Student: The target is a short-chain dehydrogenase from Pseudomonas.

Target sequence: MPLTGHDSTTPSLLIDTQVPLDVLHDAAVYRIRAVTQVMENLAFREGLQTDTIVLQDFALLCAIPLRDGCDLLDVISRRLQS

Starting binder: NSSGISRGFLISKMLGFLKELKDELEKVIDFFRELAKNEKSSEIRASYIGVVAFLIDVYERVEEVEEELEEAQ

The two are predicted to dock like this:
């Protein structure tokens, strides 16, 4: 299954939908928790600087693993329904 | 029958994780909303609004997966 891309018209990355469910789960958790832990630390302890370029880069840095994690969760959900 | 219970425990664990993730997403969304509210530069404010919109989209995606998992129980 193709990963959710940003403006890609031809997908270059795919999820193997046939791996065991716990493999998909661990991959999703790994990606999503890495991002949420960074976000929590920044929001709680130091906060973000207000530079527009840094903010846009931070958002992109977070968006990729979060979208990948959500796509992995979608694969799990679809397999549980089939 | 540990395999049947194991599927139920896996789904329950995943739902617990998704609930925690939604809580953390709400905190970060609120943080960026406050930044946007107080920002006078239209260019910087637009960037914060973009981050909020993206995080809300992630939040909604997590909710969709949560609903599918609940239907699978």
């Amino acid at each position: 299954m193709p990963l959710t891309g940003h403006d890609s018209t031809t997908p270059s990355l795919l999820i193997d939908t046939q791996v065991p469910l716990d493999v998909l789960h661990d991959a999703a958790v790994y990606r999503i928790r890495a991002v949420t832990q960074v976000m929590e630390n920044l929001a709680f302890r130091e906060g973000l600087q207000t530079d527009t370029i840094v903010l846009q880069d931070f958002a992109l840095l977070c968006a990729i693993p979060l979208r990948d994690g959500c796509d992995l969760l979608d694969v799990i959900s679809r397999r549980l329904q089939s | 029958n540990s395999s049947g219970i194991s599927r139920g425990f896996l789904i329950s664990k995943m739902l617990g994780f998704l609930k925690e993730l939604k809580d953390e997403l709400e905190k970060v969304i609120d943080f960026f909303r406050e930044l946007a509210k107080n920002e006078k530069s239209s260019e910087i404010r637009a960037s914060y609004i973009g981050v909020v919109a993206f995080l809300i989209d992630v939040y909604e995606r997590v909710e969709e997966v949560e609903e599918e998992l609940e239907e699978a129980q």

Every structure and binding outcome here is a prediction, with nothing measured.

What happens with L to F at position 10 and F to L at position 32 of the binder?

Tutor: Predicted binding is about the same. F10 reaches beyond target L21 to D22 and H25, while binder position 32 lets go of target L48 and L55. A gain may offset a loss, or neither may matter much. The starting design remains the current lead.

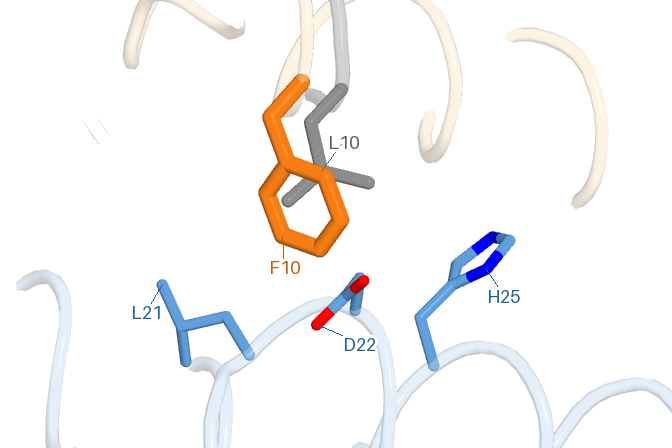
L to F at position 10, with the old side chain in gray, the new one in orange, and target L21, D22 and H25 in blue. Only one of the repeated predictions is pictured each time, with dashes for its possible hydrogen bonds; the description keeps to bonds found in a majority of the models.

Student: What about L to A at position 10?

Tutor: Predicted affinity hardly moves. Alanine loses the contact with target L21, and nearby binder residues trade target I76 and L80 for H25. A large side chain seems unnecessary here.

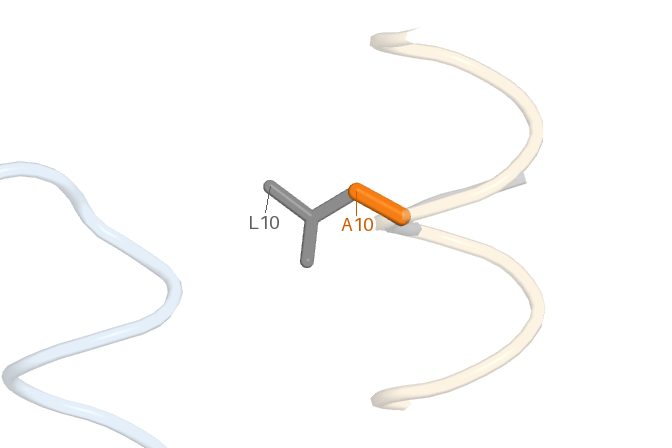
L to A at position 10, with the old binder laid onto the new pose.

Student: And L to V at position 21 with F to Y at position 54?

Tutor: This design is predicted to bind about as well as the start. V21 keeps target I32 but no longer reaches T36. Y54 adds a hydrogen bond to the backbone of target A63 and gives up R67. Neither substitution is kept.

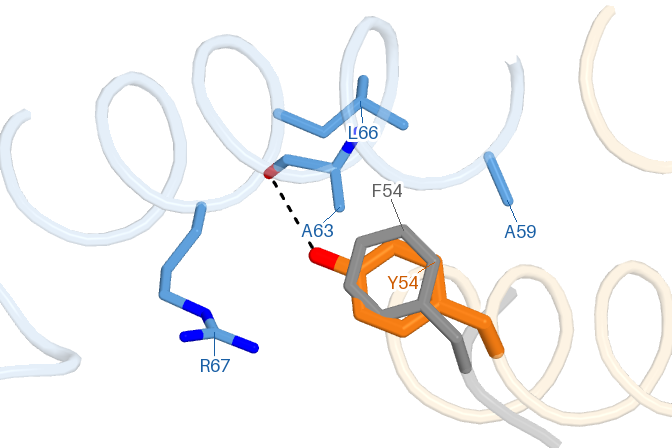
F to Y at position 54, beside target A59, A63, L66 and R67.

Student: What does F to K at position 17 do?

Tutor: Predicted binding is far stronger, and this becomes the current lead. F17 lies against target V29, I32 and R33, whereas K17 rests on H25 and the binder shifts. Binder M14 gains a backbone hydrogen bond with target H25, binder L18 meets the same histidine, and binder L21 reaches target V29. The first helix also loses packing against target I76 and L80.

Removing the bulky ring may let that helix settle better. Charge is no obvious explanation, since K17 sits near the target's similarly positive R33.

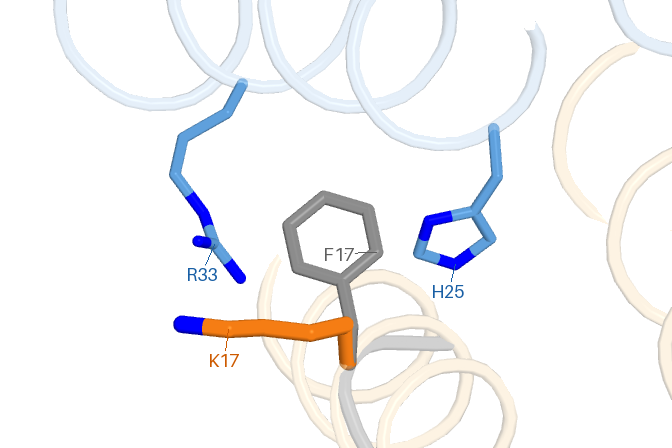
F to K at position 17 near target H25 and R33, with the old binder laid onto the new pose.

Student: With K17 in place, what comes of E to K at position 64?

Tutor: There is no real change in predicted binding. E64 has no stable partner and lysine only grazes target S77, so this position probably lies too far out for a charge reversal to matter.

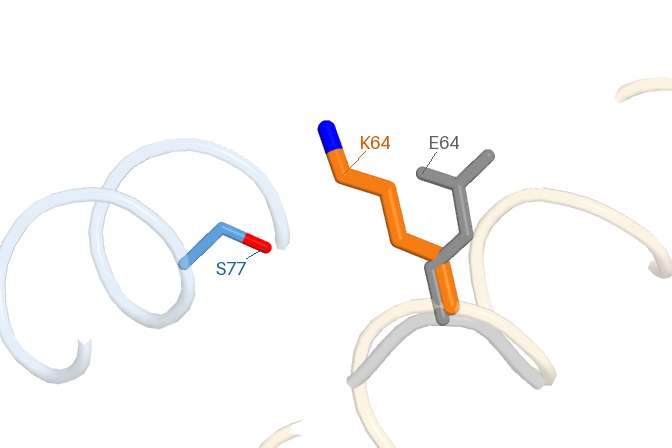
E to K at position 64, near target S77.

Student: How does E to L at position 24 fare?

Tutor: It is predicted to impair binding. In the current lead, E24 forms a salt bridge with target R33 and a hydrogen bond with T36. Leucine touches target T36, Q37 and E40 but can make neither polar bond, and the packing apparently does not compensate.

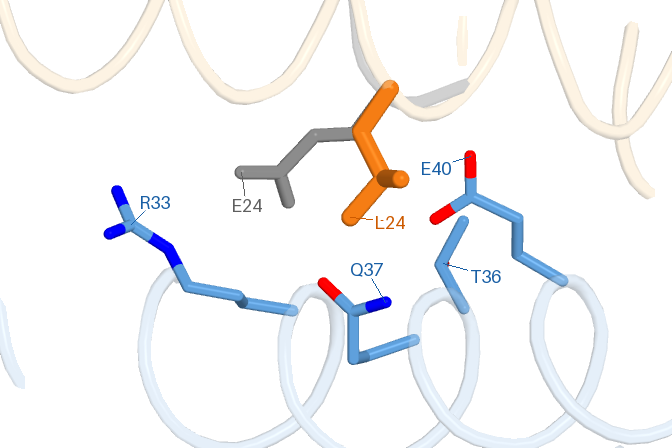
E to L at position 24, among target R33, T36, Q37 and E40.

Student: And V to L at position 58?

Tutor: Predicted affinity is far lower. V58 nestles among target I32, L66 and C70, bridging two helices, while leucine keeps only I32. Binder L25 and R61 also lose their contacts with target I32 and L73, respectively. The site seems too snug for a longer side chain, even a hydrophobic one.

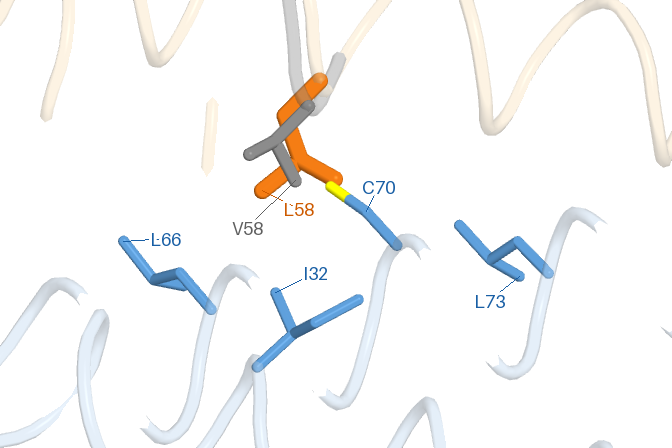
V to L at position 58, with target I32, L66, C70 and L73.

Student: What about R to I at position 61 together with V to L at position 62?

Tutor: The pair makes predicted binding much weaker. I61 still meets target C70 and L73, but the salt bridge to D74 is gone. Position 62 only brushes target I32 and L73 with either side chain. Losing the charge pair is a plausible cause, though the extra bulk at 62 could contribute.

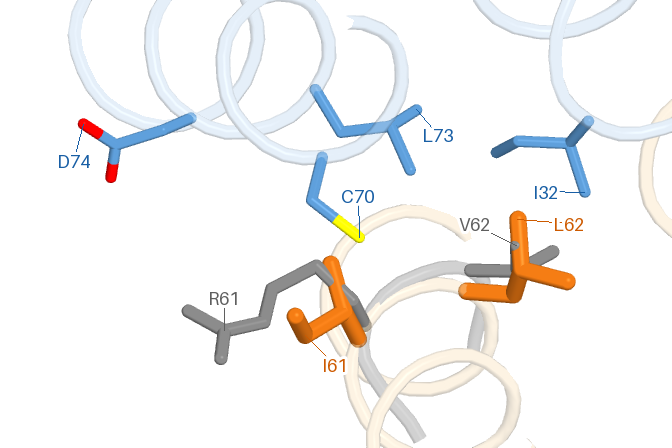
R to I at position 61 and V to L at position 62, facing target I32, C70, L73 and D74.

Student: What follows from L to I at position 21 and L to K at position 69?

Tutor: Binding is predicted to be far weaker. I21 holds target V29 and I32 but loses R33, and binder L25 comes away from target I32. K69 lies against target L80 as leucine does. Isoleucine's branch near the backbone may fit poorly, or lysine's charge may be unwelcome beside a hydrophobic residue; this design cannot separate the two.

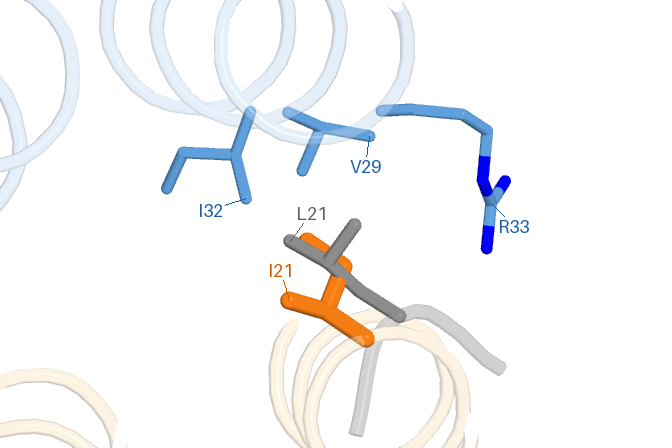
L to I at position 21, beside target V29, I32 and R33.

Student: And E to L at position 43?

Tutor: Predicted binding stays level. Leucine drops the glutamate's contact with target T52, which suggests that this contact contributes little.

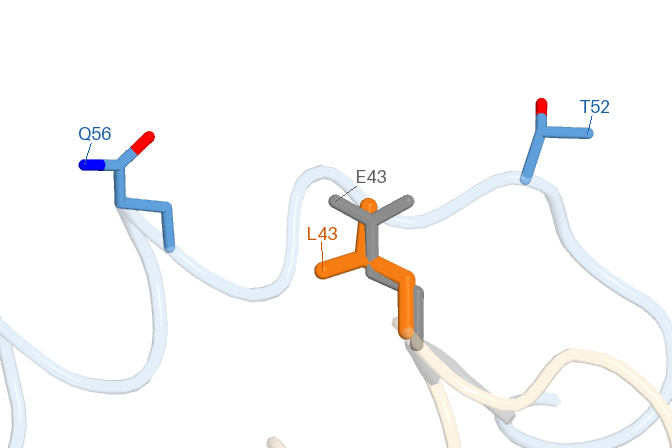
E to L at position 43, near target T52 and Q56.

Student: How about L to Y at position 25 with F to Y at position 54?

Tutor: Together they are predicted to impair binding severely. Both tyrosines form hydrogen bonds to the target backbone, Y25 at I32 and Y54 at A63. However, position 54 loses target R67, binder L21 loses target V29, and binder E24 and V28 lose contacts with target T36. Y54 appears in an earlier neutral design, so crowding by Y25 is the likelier cause, although that earlier design differs at other positions.

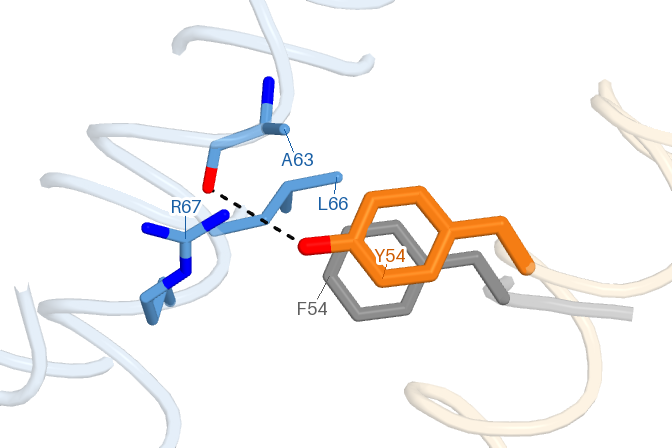
F to Y at position 54, against target A63, L66 and R67.

Student: What happens with M to K at position 14 and E to F at position 24?

Tutor: Predicted binding is much weaker. The binder cannot be placed reliably, so there are no new contacts to interpret. In the current lead, M14 lies against target L21, D22 and H25, and E24 bonds to target R33 and T36. Disturbing either group could be responsible.

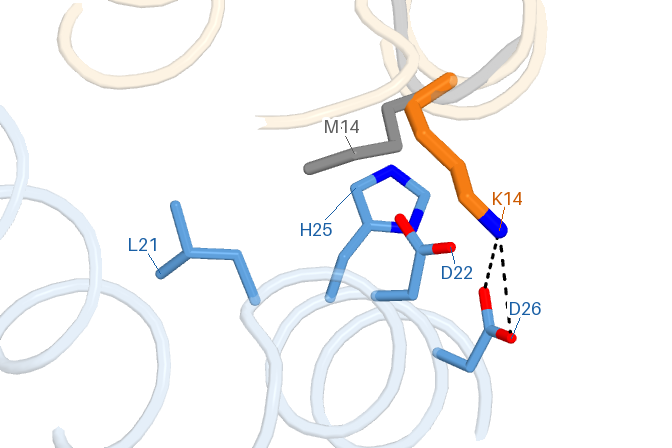
M to K at position 14, with target L21, D22, H25 and D26.

Student: And L to V at position 35?

Tutor: This leaves predicted affinity essentially unchanged. L35 only skims target L48, so the shorter valine probably gives up little by falling out of reach.

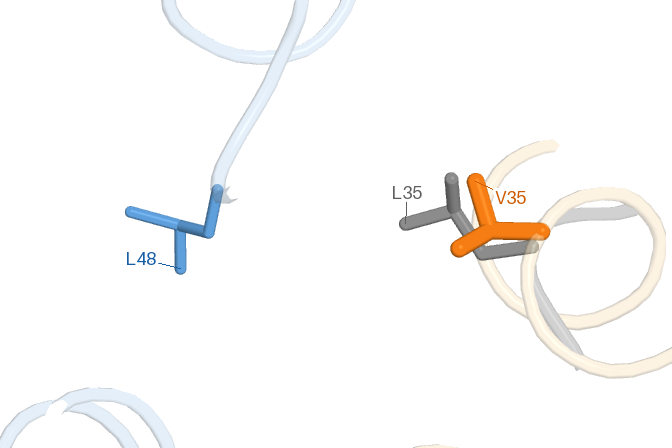
L to V at position 35, near target L48.

Student: What if L to V at position 35 comes with E to Q at position 43?

Tutor: Again, predicted binding matches the current lead. V35 has no lasting target contact, and Q43 rests on target T52 just as glutamate does. The negative charge at 43 appears dispensable.

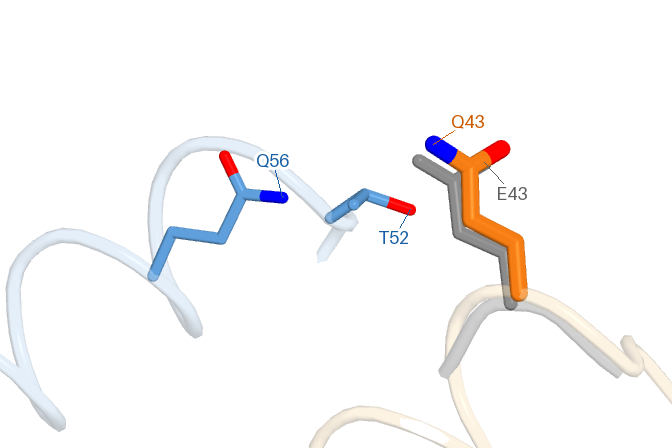
E to Q at position 43, beside target T52 and Q56.

Student: What does Y to M at position 48 do?

Tutor: It makes little difference to predicted binding. Both side chains lean on target L55, so a flexible hydrophobic residue can apparently stand in for the ring. The current lead keeps Y48.

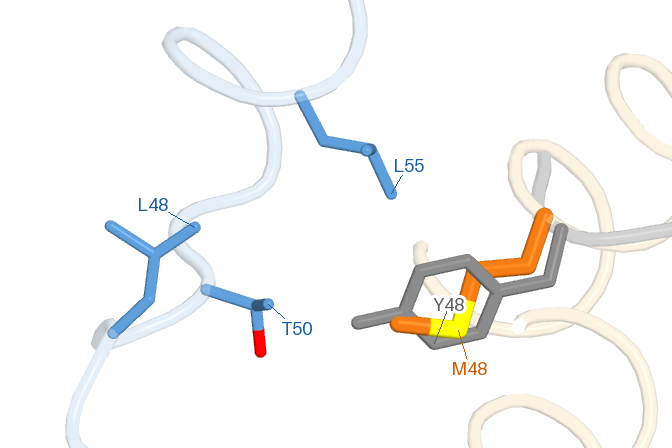
Y to M at position 48, with target L48, T50 and L55.

Student: And K to R at position 13 with S to I at position 47?

Tutor: The pair is predicted to improve binding, and both join K17 in the current lead. K13 has no regular partner, but R13 forms salt bridges with target D22 and D26, an arrangement suited to arginine's broad charged tip. I47 keeps serine's contact with target L55 and extends to Q56, offering more nonpolar surface. Either substitution, or both, may supply the gain.

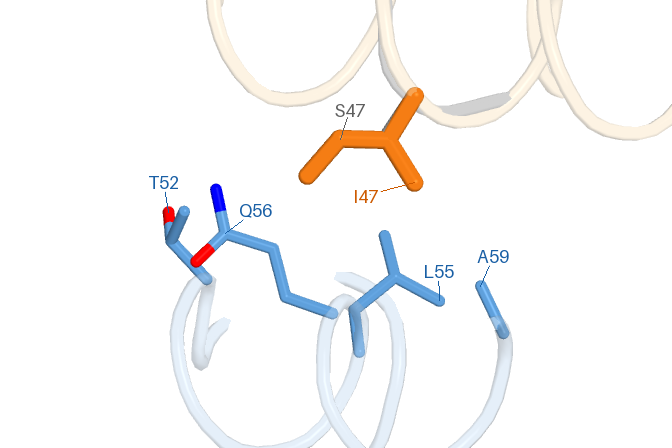
S to I at position 47, among target T52, L55, Q56 and A59.

Student: On that background, what about E to L at position 68?

Tutor: Predicted affinity is about the same, so E68 stays. Glutamate forms hydrogen bonds with target S77 and Q81, while leucine sits against S77, L80 and Q81, and binder V65 picks up target I76. Here, packing seems able to replace the polar bonds.

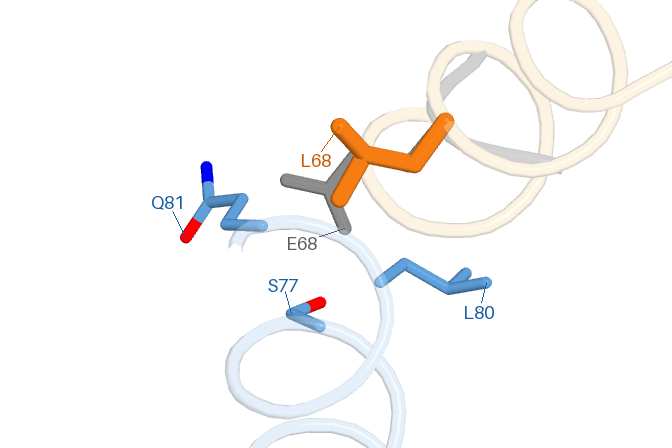
E to L at position 68, beside target S77, L80 and Q81.

Student: Which design is best overall?

Tutor: It is the one combining F to K at position 17, K to R at position 13 and S to I at position 47. Its predicted binding is far stronger than the starting binder's, and its interface is modelled with confidence.

Final binder: NSSGISRGFLISRMLGKLKELKDELEKVIDFFRELAKNEKSSEIRAIYIGVVAFLIDVYERVEEVEEELEEAQ

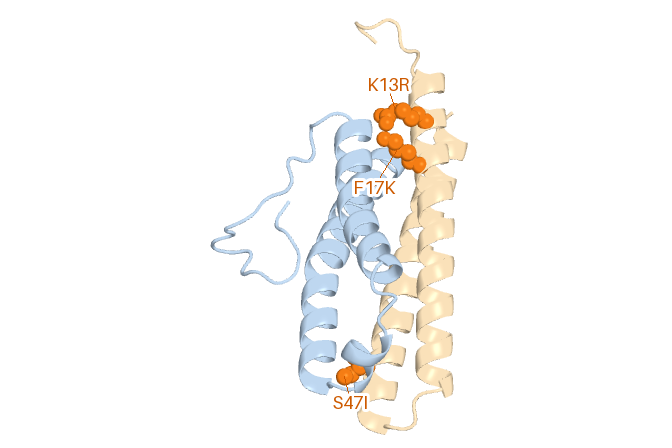
The whole final complex, with the target in pale blue, the binder in pale orange and the side chains that differ from the start as orange spheres.

Student: So what does this target want from a binder?

Tutor: The predictions favor two helices with a closely fitted hydrophobic center. Binder L21, L25 and V58 surround target I32, and F54 covers target A63, L66 and R67. Valine is clearly preferred to leucine at 58. Keeping leucine at 21, 25 and 69 and valine at 62 looks prudent, though that evidence comes from paired substitutions.

Along the first helix, they favor lysine over phenylalanine at 17, in a pose that gathers binder M14, K17 and L18 around target H25. They also favor matched charges: E24 for target R33 and, less certainly, R61 for target D74 and R13 for target D22 and D26. The gain with R13 comes alongside a hydrophobic I47 against target L55 and Q56.

Binder positions 10, 35, 43, 48, 64 and 68 tolerate the substitutions tried, with no predicted benefit. The things to avoid are extra bulk in the center, even when it brings a hydrogen bond, and hydrophobic replacements for the salt bridges around it.